Client: The target is the metallopeptidase ImmA from Lachnospiraceae.

Target sequence: MRKNQIKNTVNDLIETYGTRNPYLLASYLDVTIQYGDLGELQGCYMKIWDKKFIYINDRIEDDKLRDTVVAHELAHSIMHNEDYYFFSYGKQFQSNKTEIEAHTFAAELLIPDETIIEHPGYTLDQLSSLTGYAERLVSFKRL

Starting minibinder sequence: RTVKEEVQAYVAKIRKWKRKRDNSTSKIEKILLKTMVKLALELVEAFIRANGKEELFYLVDAVR

Co-folded model of the target and the binder:
């Protein structure tokens, strides 16, 4: 999926449901969020027939990181077809198309365009400090 | 499809996930598939009960 298509998908969701909150969007889309000890994983997505589940590692302490993981797994529920996907920062994984798309979706959902527009000349580091999101997530945001 | 045919299709999918779990070299993938099999079994049992077809539990027992 092209990056402008992902942005349009995110904007359509926000317009339809009136929120950027990934927890509320999951609820409206009948995606169940559960929490548990996932060891090294930060989160995963599972589809069991027509039932959709997001699991979030209950060891995540940072609210912004947790929100990022939820948005990332929600992207899989909307845009991707496999029975499961999993997500881990700090693991050495090759970036693939579906993971790049999920990162892009999360960035577009969690970071409004206005945040970028209102802070011209800010570096990724400055935007990360401003928003509380990791630099890597901010780096997927596009105008 | 009949309820029995639906249950047979669900059980076939559970066998596939169990096989993938057992054959995986990834600890993470094994944990994921273990969770998926557990949830899938619960969903099939709920489907059987919702349709009043408890005689079909023997099909689920075969994949526990």
């Amino acid at each position: 999926m092209r990056k402008n298509q992902i942005k349009n998908t995110v904007n359509d969701l926000i317009e339809t449901y009136g929120t950027r909150n990934p927890y509320l969007l999951a609820s409206y889309l009948d995606v169940t969020i559960q929490y548990g000890d996932l060891g090294e994983l930060q989160g995963c997505y599972m589809k069991i027939w027509d039932k959709k589940f997001i699991y979030i590692n209950d060891r995540i302490e940072d609210d912004k990181l947790r929100d990022t993981v939820v948005a990332h797994e929600l992207a899989h529920s909307i845009m991707h077809n496999e029975d499961y996907y999993f997500f881990s920062y700090g693991k050495q994984f090759q970036s693939n198309k579906t993971e790049i798309e999920a990162h892009t979706f999360a960035a577009e959902l969690l970071i409004p365009d206005e945040t970028i527009i209102e802070h011209p000349g800010y570096t990724l580091d400055q935007l990360s400090s401003l928003t509380g999101y990791a630099e890597r997530l901010v780096s997927f945001k596009r105008l | 499809r009949t309820v029995k045919e639906e249950v047979q299709a669900y059980v076939a999918k559970i066998r596939k996930w169990k096989r993938k779990r057992d054959n995986s070299t990834s600890k993470i993938e094994k944990i994921l598939l273990k969770t998926m099999v557990k949830l899938a079994l619960e969903l099939v049992e709920a489907f059987i009960r919702a349709n009043g077809k408890e005689e079909l539990f023997y099909l689920v027992d075969a994949v526990r």

Consultant: Every structure and effect described here comes from computational prediction, with no binding measured.

Client: What happens with serine in place of Leu32, on the binder's second helix?

Consultant: The predicted effect is strongly negative. Leucine rests against the target's Cys44, Tyr84 and Phe86. Serine keeps Phe86 and meets the target's Leu41 but loses the others, and some packing by binder Trp17 and Leu39 goes too. A small polar side chain probably leaves this hydrophobic patch underfilled. The starting design remains the current lead.

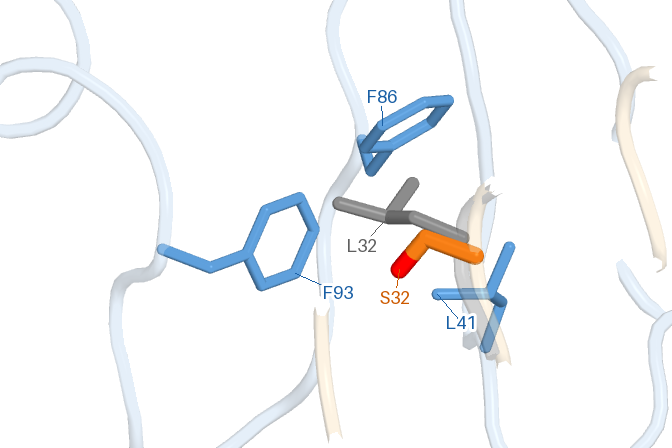
Serine in place of binder Leu32, with the old side chain overlaid in gray, the new one in orange, and target Leu41, Phe86 and Phe93 in blue. These views use one predicted model apiece and draw its polar contacts as dashes; the text goes by what most predictions agree on, which may be fewer bonds.

Client: And glutamate in place of Ala40, further along that helix?

Consultant: That has a large negative predicted effect. Alanine sits against the target's Trp49, whereas the variant cannot be placed reliably on the target. A bigger, charged group plausibly fits badly beside that ring.

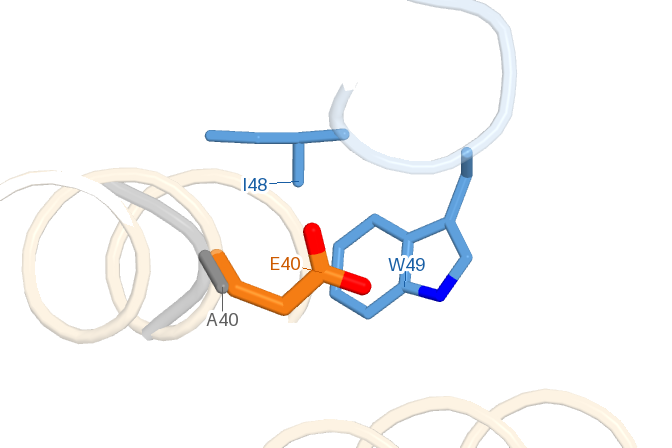
Glutamate in place of binder Ala40, overlaid on the earlier pose beside target Ile48 and Trp49.

Client: How about histidine in place of Trp17 on the first helix, with phenylalanine in place of Leu43 and tyrosine in place of Val44 on the second?

Consultant: The prediction is again strongly negative. In the current lead, Trp17 lies against target Ile48 and hydrogen-bonds to Asp83, Leu43 covers target Ile48, Trp49 and Lys51, and Val44 grazes that same tryptophan. No dependable arrangement emerges for the variant, and no single replacement can be blamed.

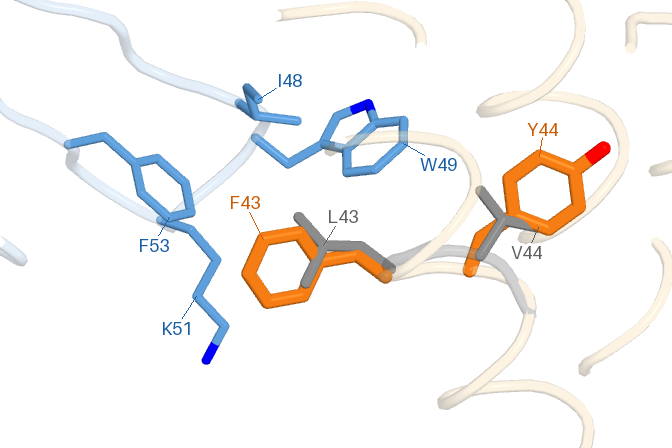
Phenylalanine in place of binder Leu43 and tyrosine in place of Val44, overlaid on the earlier pose near target Ile48, Trp49, Lys51 and Phe53.

Client: What about isoleucine in place of Tyr10 on the first helix, tyrosine in place of Trp17 and glycine in place of Ala40?

Consultant: Together their predicted effect is negative. Isoleucine still meets target Trp49, and the new tyrosine keeps the hydrogen bond to target Asp83 but loses Ile48. Glycine gives up target Trp49 and only brushes Ile48. Thinner packing may outweigh a new hydrogen bond from binder Glu6 to target Trp49.

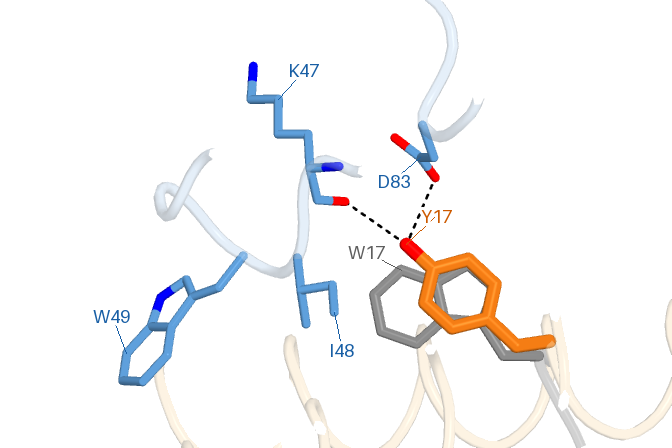
Tyrosine in place of binder Trp17, with target Lys47, Ile48, Trp49 and Asp83.

Client: What does arginine in place of Tyr10 do?

Consultant: Its predicted effect is positive, and this variant becomes the current lead. Both side chains lie against the target's Trp49. Arginine may pair its positive charge with the aromatic ring, although the unchanged contacts don't establish why it does better.

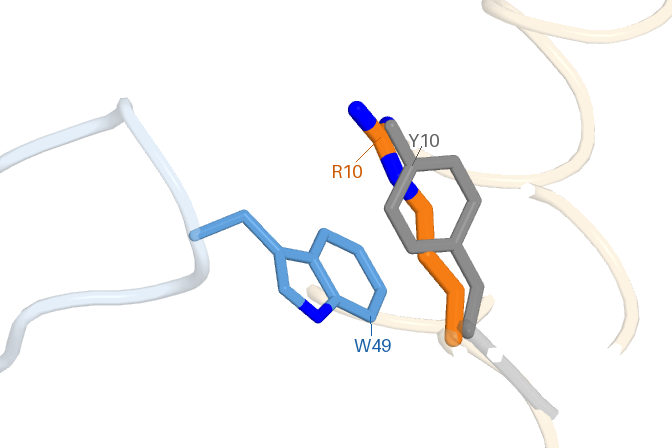
Arginine in place of binder Tyr10, beside target Trp49.

Client: And glutamine in place of Glu42, on the second helix?

Consultant: The predicted effect is neutral. Neither side chain makes lasting contact with the target here, which may be why removing the charge matters little. The current lead keeps Glu42.

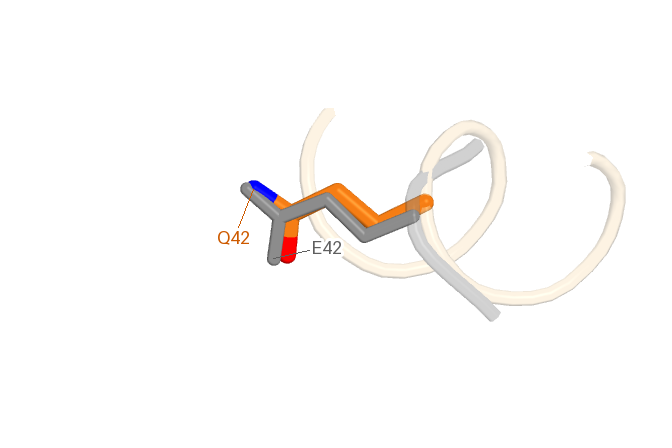
Glutamine in place of binder Glu42, with no target residue near enough to be drawn.

Client: Suppose the binder has glycine in place of Lys13 on the first helix, methionine in place of Ala40 and isoleucine in place of Leu43.

Consultant: That combination is strongly negative in the prediction. Lys13's salt bridge to target Asp83 disappears, as does binder Trp17's hydrogen bond to it. Methionine reaches target Ile48 as well as Trp49, and isoleucine keeps leucine's partners. Glycine may loosen the helix, or methionine may crowd its site, but these causes can't be separated.

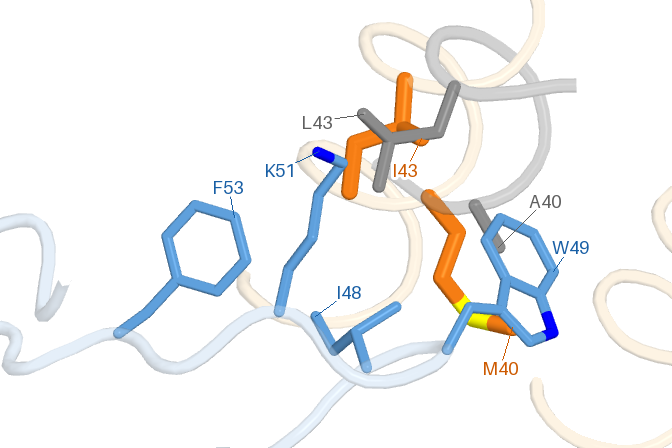
Isoleucine in place of binder Leu43 and methionine in place of Ala40, with target Ile48, Trp49, Lys51 and Phe53.

Client: How does phenylalanine in place of Leu32 fare?

Consultant: It has a negative predicted effect. The ring retains leucine's contacts with target Cys44, Met46 and Tyr84 but trades Phe86 for Tyr85. Elsewhere, binder Lys13 and Trp17 let go of target Asp83. Taken with the serine variant, this suggests that size and shape matter here as well as hydrophobicity.

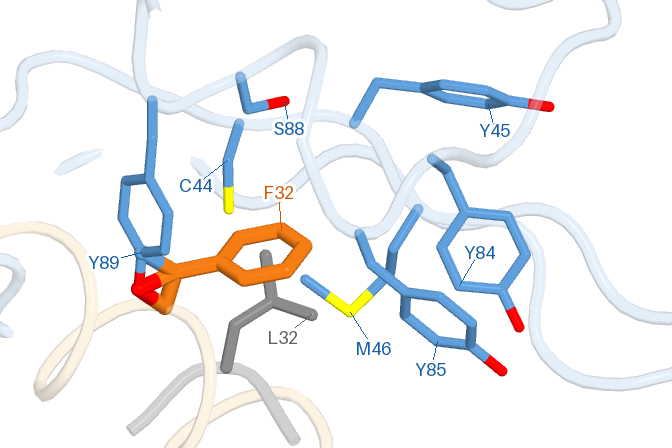
Phenylalanine in place of binder Leu32, among target residues including Cys44, Met46, Tyr84 and Tyr85.

Client: What about glutamate in place of Leu43?

Consultant: Here too the predicted effect is negative. In the current lead, leucine spans target Ile48, Trp49, Lys51 and Phe53, while glutamate keeps only Lys51. An opposite charge nearby apparently cannot make up for the lost nonpolar packing.

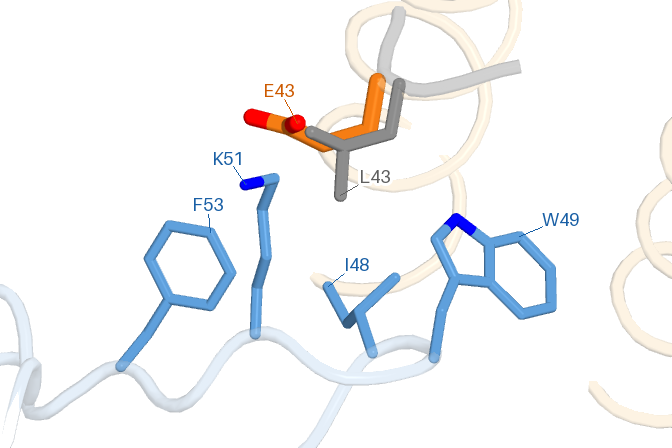
Glutamate in place of binder Leu43, with target Ile48, Trp49, Lys51 and Phe53.

Client: And tyrosine in place of Met36, aspartate in place of Leu43 and alanine in place of Val44, all on the second helix?

Consultant: The predicted effect is negative, and large. Met36 normally nestles against target Met46, Asp83 and Tyr84, but this variant's position is too uncertain to assign contacts. Aspartate may repeat glutamate's problem at binder position 43, though the other replacements could contribute.

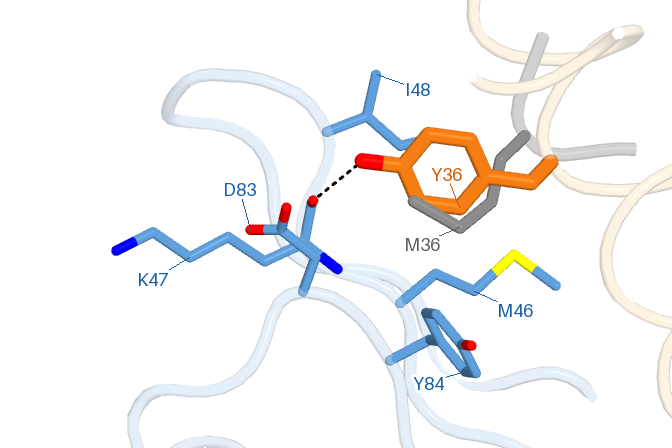
Tyrosine in place of binder Met36, near target Met46, Ile48, Asp83 and Tyr84.

Client: What comes of methionine in place of Arg10 and phenylalanine in place of Ile14 on the first helix, plus glutamine in place of Ile28 on the second?

Consultant: They give a strongly negative prediction. Methionine stays against target Trp49, but phenylalanine loses the contact Ile14 has with it. Glutamine still meets target Leu41 and Phe86, putting a polar amide beside oily side chains. Either change could be costly, as could giving up arginine.

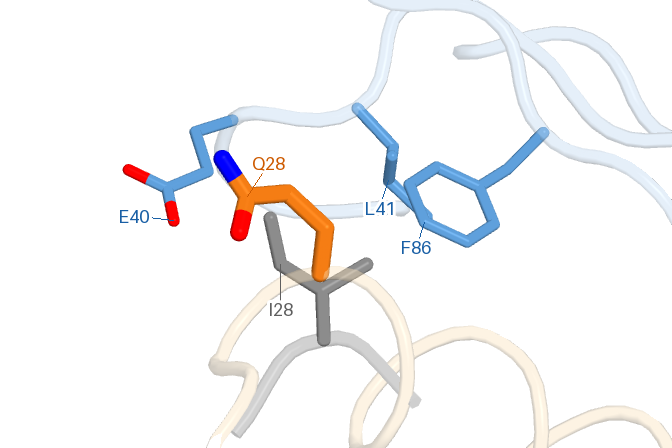
Glutamine in place of binder Ile28, with target Glu40, Leu41 and Phe86.

Client: How about histidine in place of Arg10, methionine in place of Lys13 and leucine in place of Ala40?

Consultant: This set's predicted effect is heavily negative, and it yields no trustworthy placement. In the current lead, Arg10 and Ala40 touch target Trp49, while Lys13 pairs with target Asp83. Methionine cannot form that salt bridge and leucine may be too bulky, but the cause remains uncertain.

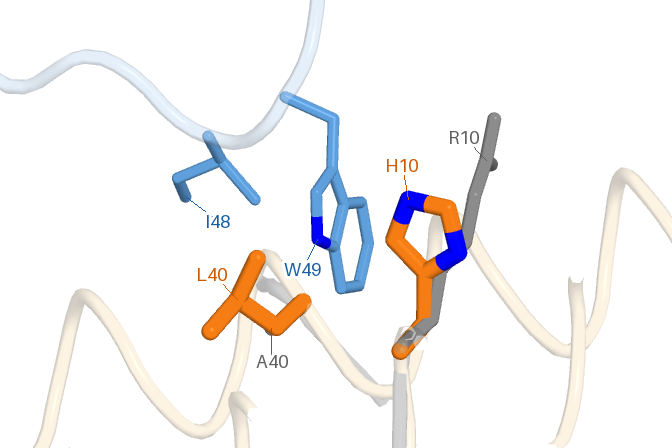
Leucine in place of binder Ala40 and histidine in place of Arg10, overlaid on the earlier pose beside target Ile48 and Trp49.

Client: What about tyrosine in place of Arg10 and isoleucine in place of Lys20 on the first helix, with lysine in place of Met36?

Consultant: The predicted effect is positive, so all three carry forward into the current lead. Tyrosine keeps the contact with target Trp49, and isoleucine drops Lys20's glancing touch on target Tyr84. Lys36 holds target Met46 and exchanges Asp83 and Tyr84 for Ile48, presumably using its long hydrocarbon stem.

Binder Trp17, Ile31 and Leu32 also gain packing against target Trp49, Leu38 and Leu41, respectively, while binder Lys13 and Trp17 lose their bonds to target Asp83. Broader nonpolar contact may more than repay those losses, but no replacement can take the credit alone.

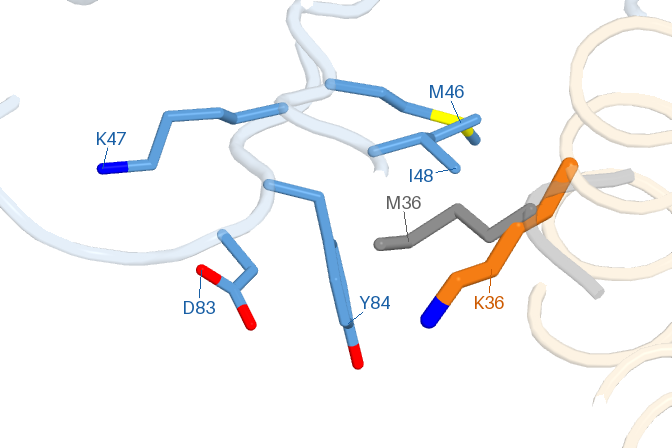
Lysine in place of binder Met36, near target Met46, Ile48, Asp83 and Tyr84.

Client: And alanine in place of Lys13, glutamate in place of Ile28 and glutamine in place of Leu43?

Consultant: Against the current lead, the predicted effect is strongly negative. Binder position 13 only skims target Trp49 either way. Glutamine keeps leucine's partners and adds a hydrogen bond to the backbone of target Ile48. Glutamate, however, loses target Phe86 and scarcely reaches Leu41. Putting polar groups on both hydrophobic patches is a likely cause.

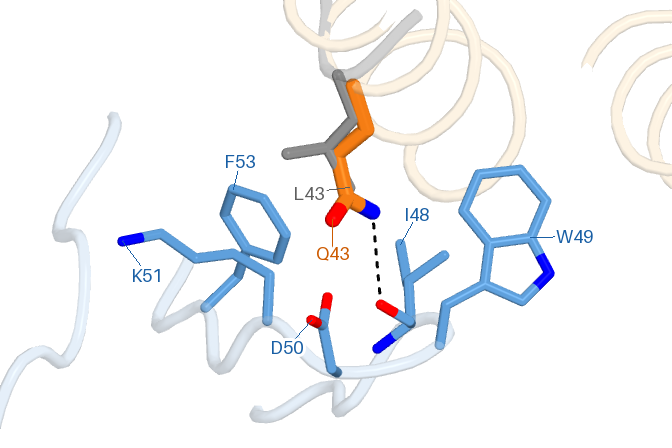
Glutamine in place of binder Leu43, with target Ile48, Trp49, Lys51 and Phe53.

Client: What does valine in place of Ile28 do?

Consultant: It is essentially neutral in the prediction, and the current lead keeps isoleucine. Both sit against target Leu41 and Phe86, so a slightly smaller branched, nonpolar side chain seems sufficient.

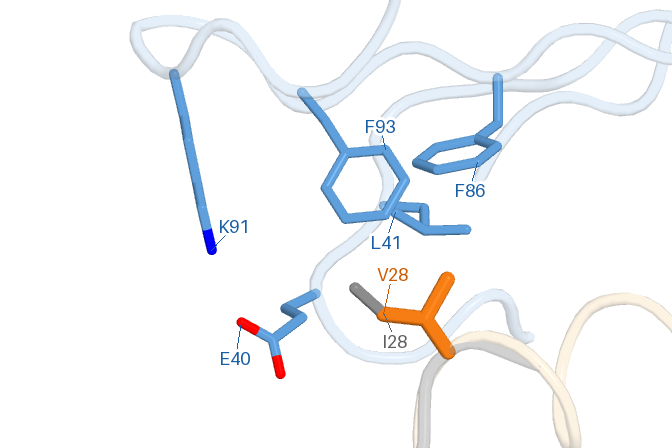
Valine in place of binder Ile28, among target residues including Leu41, Phe86 and Phe93.

Client: And phenylalanine in place of Leu39, on the second helix?

Consultant: A large negative effect is predicted. The ring keeps leucine's contacts with target Ile48, Phe53 and Tyr55 and adds Gln34, while binder Thr35 loses target Leu38. Extra bulk might disturb how the helix sits, but the contacts don't explain so large a drop.

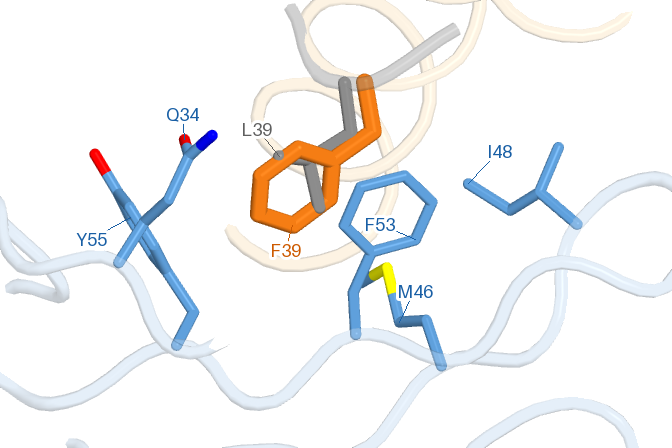
Phenylalanine in place of binder Leu39, with target Gln34, Met46, Ile48, Phe53 and Tyr55.

Client: Which design comes out best overall?

Consultant: It is the current lead: RTVKEEVQAYVAKIRKWKRIRDNSTSKIEKILLKTKVKLALELVEAFIRANGKEELFYLVDAVR

With position 10 back to tyrosine, it differs from the start only by isoleucine in place of Lys20 and lysine in place of Met36. Their joint predicted effect relative to the start is strongly positive, and the interface is modelled with confidence.

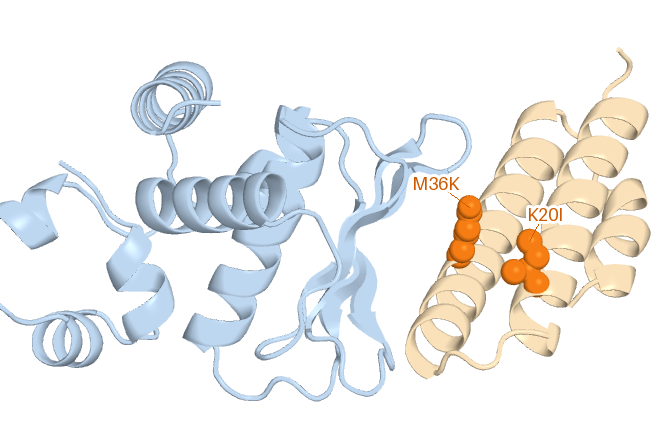
The whole complex, with the target pale blue, the binder pale orange, and the binder's Ile20 and Lys36 as orange spheres.

Client: So what does this target want from a binder?

Consultant: The predictions favor closely fitted nonpolar packing across the target's strands and adjoining loops. On the binder's second helix, they favor isoleucine or valine at 28 against target Leu41 and Phe86, leucine at 32 against target Cys44, Met46 and Tyr84, and leucines at 39 and 43 around target Ile48 and Phe53. Lysine at binder position 36 is favored when accompanied by Ile20.

They also favor surrounding the target's Trp49 with the binder's Ile14, Trp17, Val44 and small Ala40, plus tyrosine at 10 or, in the starting background, arginine. Polar links appear more negotiable: the best design does without the bonds to target Asp83, while its Lys38 and Glu42 hydrogen-bond to target Gln34.

On the binder, the predictions argue against serine at 32, phenylalanine at 32 or 39, and glutamate at 40 or 43. Polar residues at 28 and bulky ones at 40 also look unfavorable, though that evidence comes from combined replacements.